Client: What surface of the target does the binder cover?

Consultant: The target is a DUF336-domain-containing protein from Debaryomycetaceae, possibly just one domain of it. The binder covers a patch of helices and loops bearing aromatic, polar and charged side chains. All structures and binding effects here are model predictions, untested by any assay.

Client: The target sequence is: MTDWYNQTLSQLDDLEYIELPQFQVDTAWTIGNHARDIAVSEFASKSVVIDIRLTSGHVLFHTVTGSGATFDNDEWVRRKAQTVFRFGKSSFYWGQKLRLKGNTLEQNNYISEENYATHGGSIPIRVKGVTGVVGALTISGLAQEQDHELALKVLGKFA

The starting 65-residue minibinder is: MLQIEKVMARAGLTPEQMLALSDREFHRVLRRYGMRGIPDDPDHPYAQTDMAYLREQARKVLAAQ

Computed backbone of the complex, before any changes:
Amino acid sequence: MTDWYNQTLSQLDDLEYIELPQFQVDTAWTIGNHARDIAVSEFASKSVVIDIRLTSGHVLFHTVTGSGATFDNDEWVRRKAQTVFRFGKSSFYWGQKLRLKGNTLEQNNYISEENYATHGGSIPIRVKGVTGVVGALTISGLAQEQDHELALKVLGKFA
Amino acid sequence: MLQIEKVMARAGLTPEQMLALSDREFHRVLRRYGMRGIPDDPDHPYAQTDMAYLREQARKVLAAQ
């Protein structure tokens, strides 16, 4: 496990940057199922939510690995992904930024935490040759650094 | 200024007093005085990781005095 809480923002940028060669509906299916396979294998005692959505909020993949997942997990997924879409950085990156600066999200960015979350587990999806973030891969249900590391491990396989 | 230092200042607590709180009380102080994004349920995994991090930061503040 990477020591996520001791990373500088520059170190996080280096660790988290992933570009895919392409991203389509079938790509989302493949990535989502790979995430599910790892979650079932490595976190069998946990209920994990896996979500892939476009910046518009359109959901391409959404699944759960256990009956312990609830609608609360889905709201955490939506809020973490919104942070990615607004800021172009992972939800963990923004959490680390706030920890290092000692600010709340509202104090730093003047936005409501109702629609955003800065806990780890949502990462941007980028495509080679396309400007900007096109979607997010989001994991919910583990410790926040485990959600974050799983998302990076999964997406990085398809870079 | 560290996030935990801001919380302690707003709550009027020393690092020793903050670290003496139970998890339930620690969570309540975080929710009230600075971490509105922490989950409502103190047993939520994200609340647990937020609290663990901030307890460690409070220990560092105490050790530096």

The first round swaps K6I and D50E into the binder. Lys6, in helix 1, hydrogen-bonds to target Gly102 and Asn103; Asp50, in helix 4, to target His119 and Gln144. What happens?

Consultant: Predicted binding is sharply reduced, and the variant cannot be placed reliably. Isoleucine has no side-chain hydrogen bonds to offer and glutamate may overreach, but either swap could be responsible.

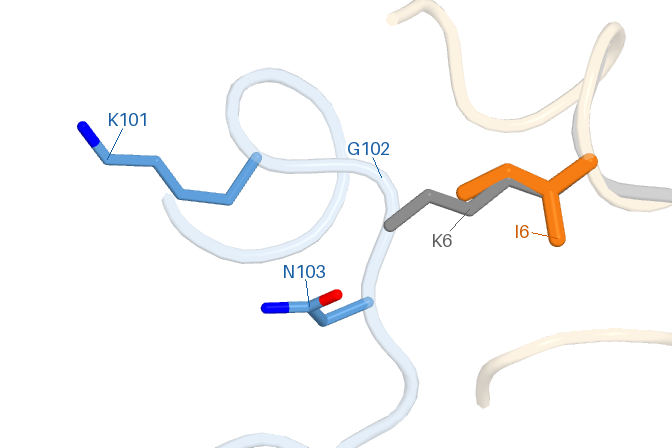
K6I overlaid on the earlier pose near target Gly102 and Asn103, with the old side chain gray, the new one orange and target residues blue. Dashes in these pictures mark polar contacts in a single prediction; the text goes by what most predictions agree on, which may be fewer bonds.

Client: And Y53R? Tyr53, in helix 4, rests against target Tyr5 and Arg99.

Consultant: That is predicted to be deleterious. The pose is uncertain, though a positive charge beside target Arg99 would plausibly be repelled.

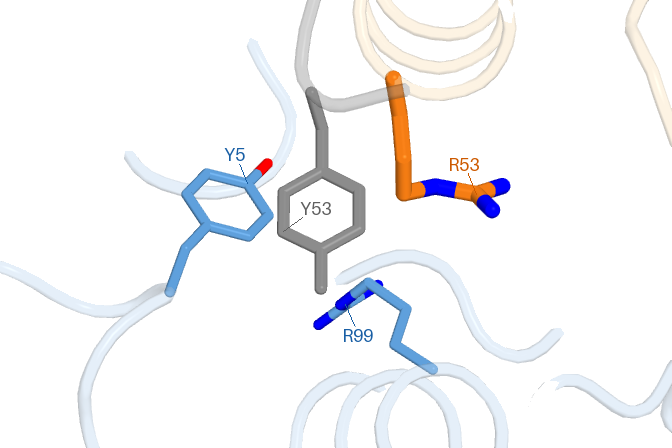
Y53R beside target Tyr5 and Arg99.

Client: What about Y46L? Tyr46, also in helix 4, nestles among target Trp76, His119, Ala143 and Gln144, hydrogen-bonding to Lys80 and Asp147.

Consultant: Predicted binding is reduced, with no dependable pose. Leucine probably fills this pocket poorly and cannot engage its charged residues.

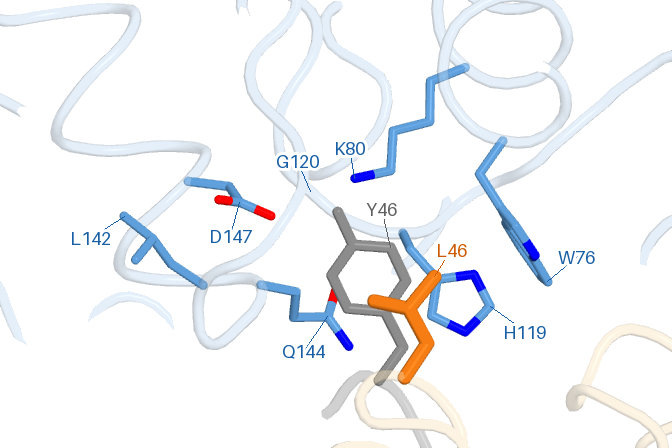
Y46L among target Trp76, Lys80, His119 and Asp147.

Client: Next come T49S and E56R, in helix 4. Thr49 touches target Ala143 and hydrogen-bonds to Gln144; Glu56 has no steady partner.

Consultant: The pair is predicted to be beneficial and becomes the running best. Ser49 keeps the bond to target Gln144 without the Ala143 contact, while Arg56 grazes target Tyr5. These small changes do not explain the gain or single out either swap.

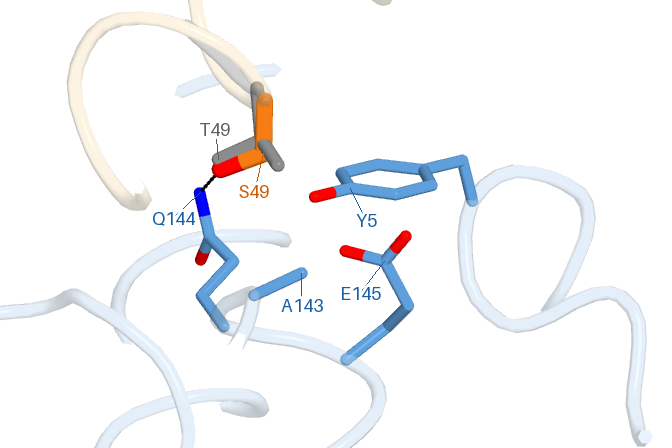
T49S near target Ala143 and Gln144.

Client: How does Y46F fare, in that pocket where the tyrosine bonds to target Lys80 and Asp147?

Consultant: It is predicted to be strongly deleterious, leaving no trustworthy pose. Only the hydroxyl is removed, which suggests those hydrogen bonds are central.

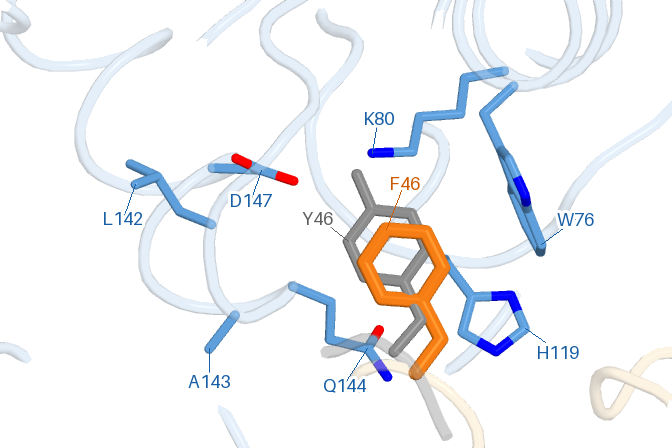
Y46F near target Trp76, Lys80 and Asp147.

Client: Then Y53E, replacing the ring against target Tyr5 and Arg99?

Consultant: Predicted binding is improved, so the running best takes it on. Glu53 touches only target Tyr5, while binder Leu2 now meets target Leu100 and binder Gln3 gains a backbone bond with target Arg99. Removing the ring may let the binder's N-terminus settle. Negative charge may also suit the area, although no salt bridge appears.

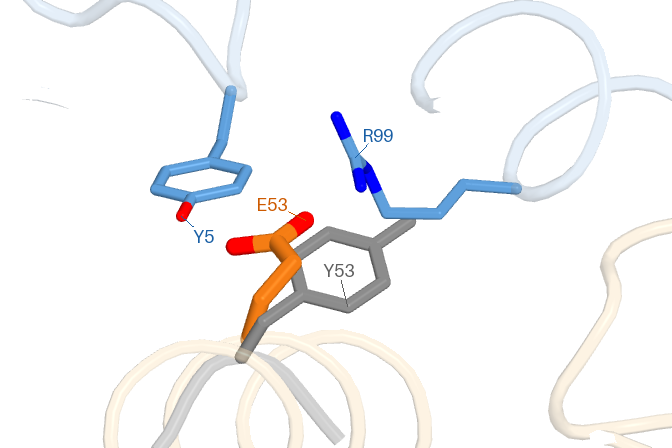
Y53E beside target Tyr5 and Arg99.

Client: What of R36K with D50G? Arg36, in a loop, forms a salt bridge with target Glu106, and Asp50 bonds to target His119 and Gln144.

Consultant: Predicted binding is greatly reduced, and placement is unclear. Glycine cannot make those side-chain bonds and tends to loosen helices, though the lysine may share the blame.

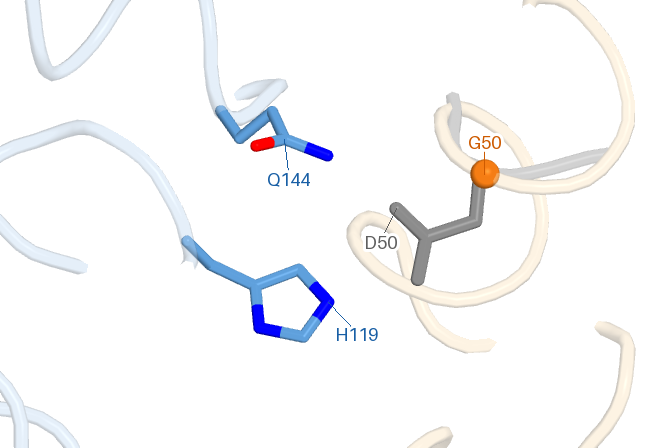
D50G overlaid on the earlier pose near target His119 and Gln144.

Client: And Y46E, where the tyrosine lies against target Trp76 and bonds to Lys80 and Asp147?

Consultant: This is predicted to be highly deleterious, with no credible pose. Glutamate could pair with target Lys80, but it lacks the ring and would likely repel Asp147.

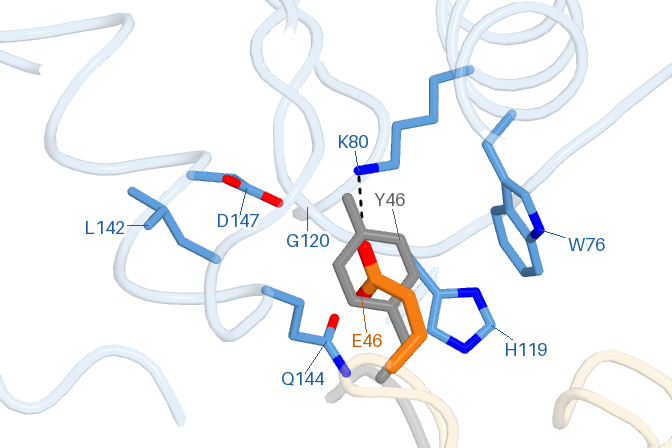
Y46E among target Trp76, Lys80 and Asp147.

Client: Now Q3L and K6E, in helix 1. Gln3 touches target Leu98 and Arg99, bonding backbone to backbone with the latter; Lys6 leans on target Gly102.

Consultant: Predicted binding is greatly improved, and both swaps join the running best. Leu3 keeps those contacts and adds target Gly102. Glu6 hydrogen-bonds to the backbone and side chain of target Asn103, and binder Leu54 reaches target Arg99. Hydrophobic cover and a good acceptor plausibly secure this stretch, but their shares are unknown.

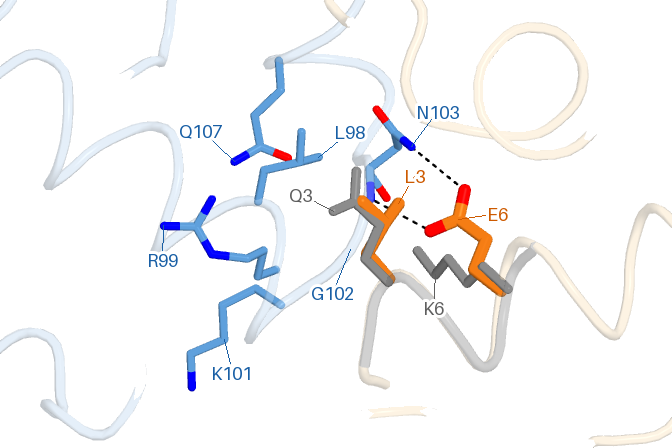
Q3L and K6E along target Leu98, Arg99, Gly102 and Asn103.

Client: What about D50T with E53F? Asp50 bonds to target His119 and Gln144, and Glu53 touches target Tyr5.

Consultant: Together they are predicted to be strongly deleterious. Thr50 holds only target Gln144, and Phe53 puts a ring back against target Arg99. Binder Leu2 leaves target Leu100, and bonds to target Asn103 are lost. The missing His119 bond or the returning bulk could be the cause.

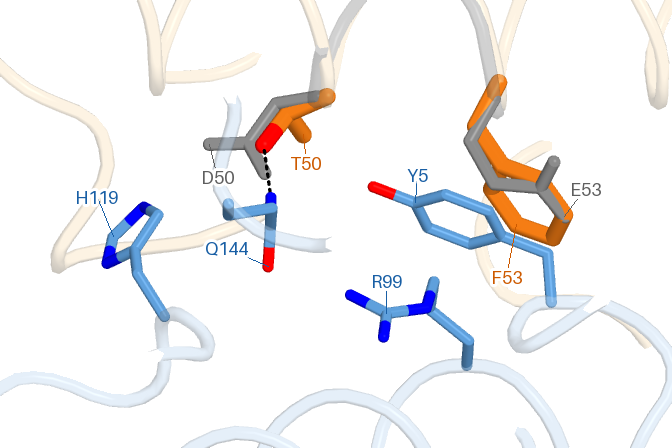
D50T and E53F with target Tyr5, Arg99, His119 and Gln144.

Client: And M1A with H44Y, both in loops? Met1 shares a backbone bond with target Gly102; His44 just brushes target Asp72 and Trp76.

Consultant: Predicted binding is much reduced, and the pose is unresolved. Alanine could keep a backbone bond, so the old contacts offer little explanation.

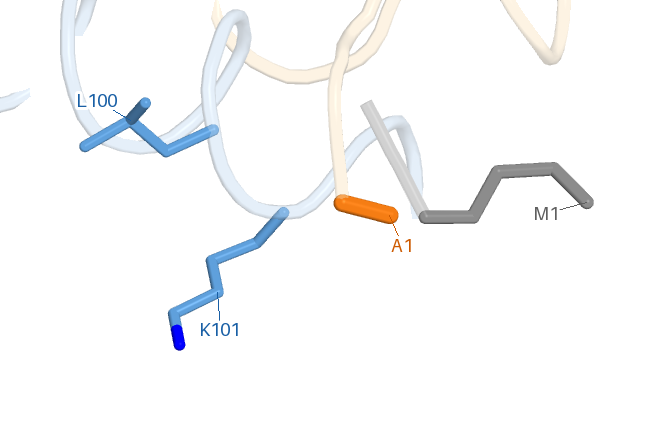
M1A overlaid on the earlier pose near target Leu100 and Lys101.

Client: How about L3A and L54Y? Leu3 covers target Leu98, Arg99 and Gly102; Leu54, in helix 4, touches target Arg99.

Consultant: The combination is predicted to be deleterious. Both positions still meet target Arg99, but Ala3 misses Leu98 and Gly102, and the hold on target Asn103 loosens. Alanine may be too small, though Tyr54 could contribute.

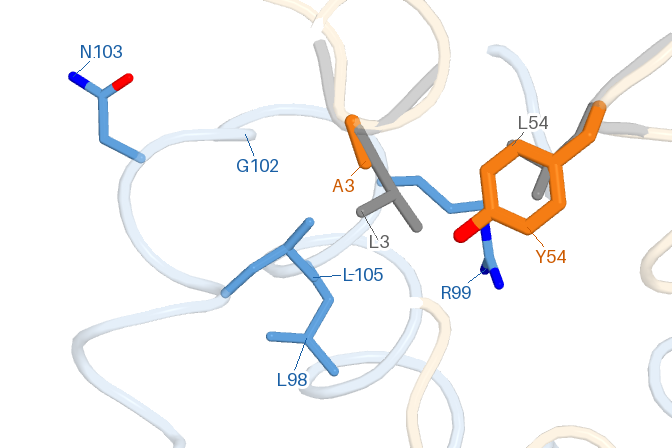
L3A and L54Y near target Leu98, Arg99 and Gly102.

Client: Then L3Y with R36K? Leu3 has those same partners, and Arg36 now skims target Asn108, Ile111 and Glu113.

Consultant: Predicted binding is heavily reduced. Tyr3 loses target Leu98, and although Lys36 bonds to target Asn109, binder Glu6 and Gly34 each lose a bond to target Asn103. The ring may fit badly, but its effect is not isolated.

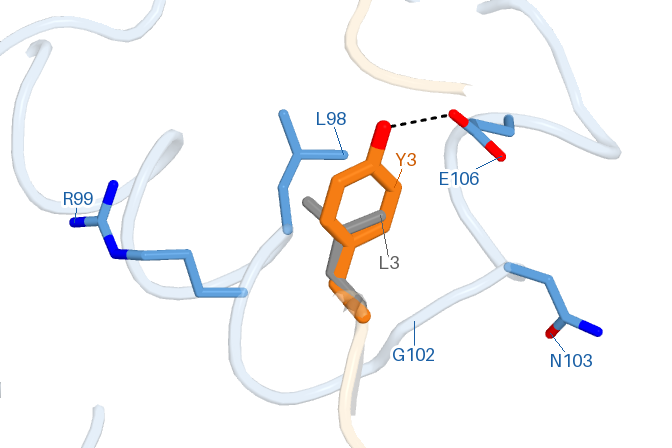
L3Y near target Leu98, Arg99 and Gly102.

Client: What does H44I do, given the histidine's light contact with target Asp72 and Trp76?

Consultant: It is predicted to be severely deleterious. Ile44 settles against target Trp76, but the binder shifts, losing bonds to target Gly102 and Asn103. A local hydrophobic gain seems to pull the wider interface out of line.

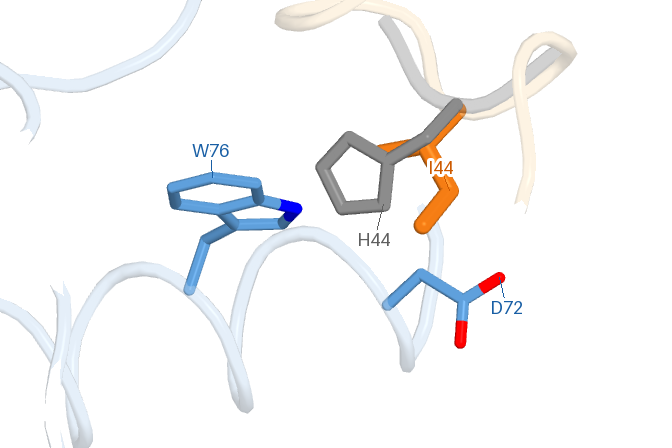
H44I near target Asp72 and Trp76, with the old binder overlaid on the new pose.

Client: And R36H with P45E? Arg36 skims target Asn108, Ile111 and Glu113; Pro45, in helix 4, grazes target Leu142 and Ala143.

Consultant: Predicted binding is markedly reduced. His36 only brushes target Glu113, while Glu45 contacts target Leu142 and forms a salt bridge with target Lys46. Bonds to target Asn103 disappear, perhaps outweighing that gain.

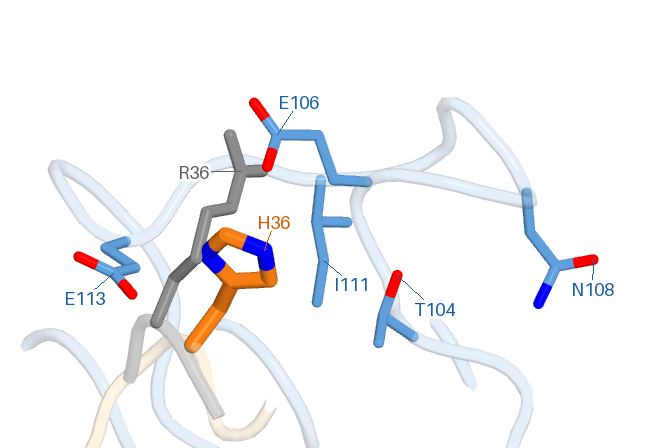
R36H near target Asn108, Ile111 and Glu113.

Client: What about R36E and L54E, replacing that lightly engaged arginine and the leucine against target Arg99?

Consultant: They are predicted to be strongly deleterious. Glu36 reaches target Trp76, Lys80 and Ser140, but sits near the like-charged Asp147. Glu54 finds no stable partner, and binder Glu6 loses contacts with target Asn103. Repulsion and lost packing are both plausible causes.

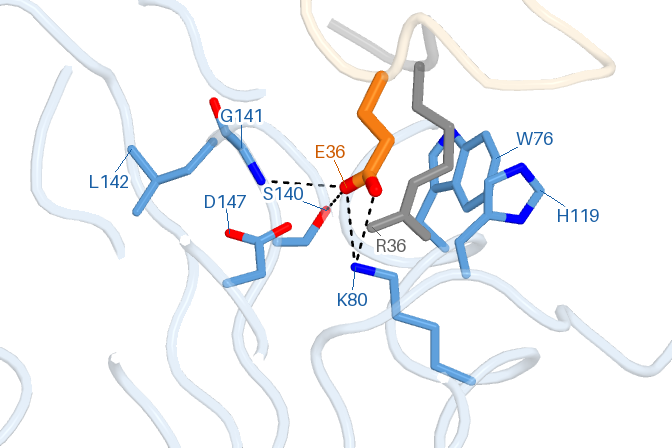
R36E near target Trp76, Lys80, Ser140 and Asp147, with the old binder overlaid on the new pose.

Client: Which design is best overall?

Consultant: The one carrying Q3L, K6E, T49S, Y53E and E56R. Its predicted binding is greatly improved over the start, and its modelled interface is confident.

Its sequence is: MLLIEEVMARAGLTPEQMLALSDREFHRVLRRYGMRGIPDDPDHPYAQSDMAELRRQARKVLAAQ

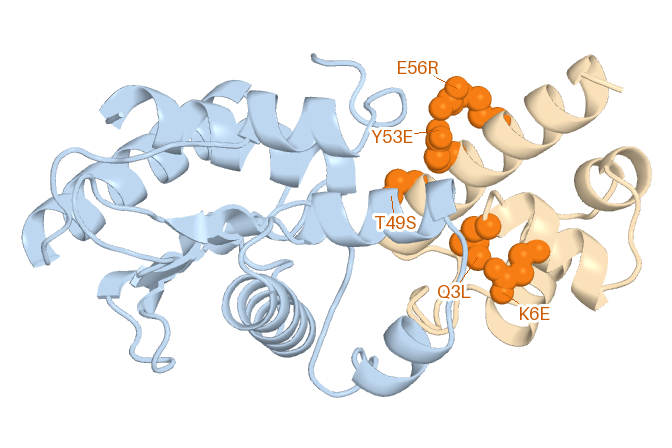
The final complex, with the target pale blue, the binder pale orange and side chains that differ from the start as orange spheres.

Client: So what does this target want from a binder?

Consultant: The predictions favor two anchors. In helix 4, Tyr46 supplies a ring against target Trp76 and a hydroxyl for target Lys80 and Asp147, while Asp50 and Ser49 offer short polar side chains to the His119 and Gln144 patch. At the N-terminus, a medium-sized hydrophobe, Leu3, covers target Leu98 and Arg99, and an acceptor, Glu6, holds target Asn103.

They also favor glutamate over tyrosine or arginine at binder position 53. Leu54 against target Arg99, Arg56 bonding to target Asn6 in the final model, and Arg36 look worth keeping, though the evidence comes from paired swaps, as it does for positions 3, 6, 49 and 50. Avoid replacing Tyr46, putting isoleucine at 44, or gaining a local contact at the expense of the bonds to target Asn103.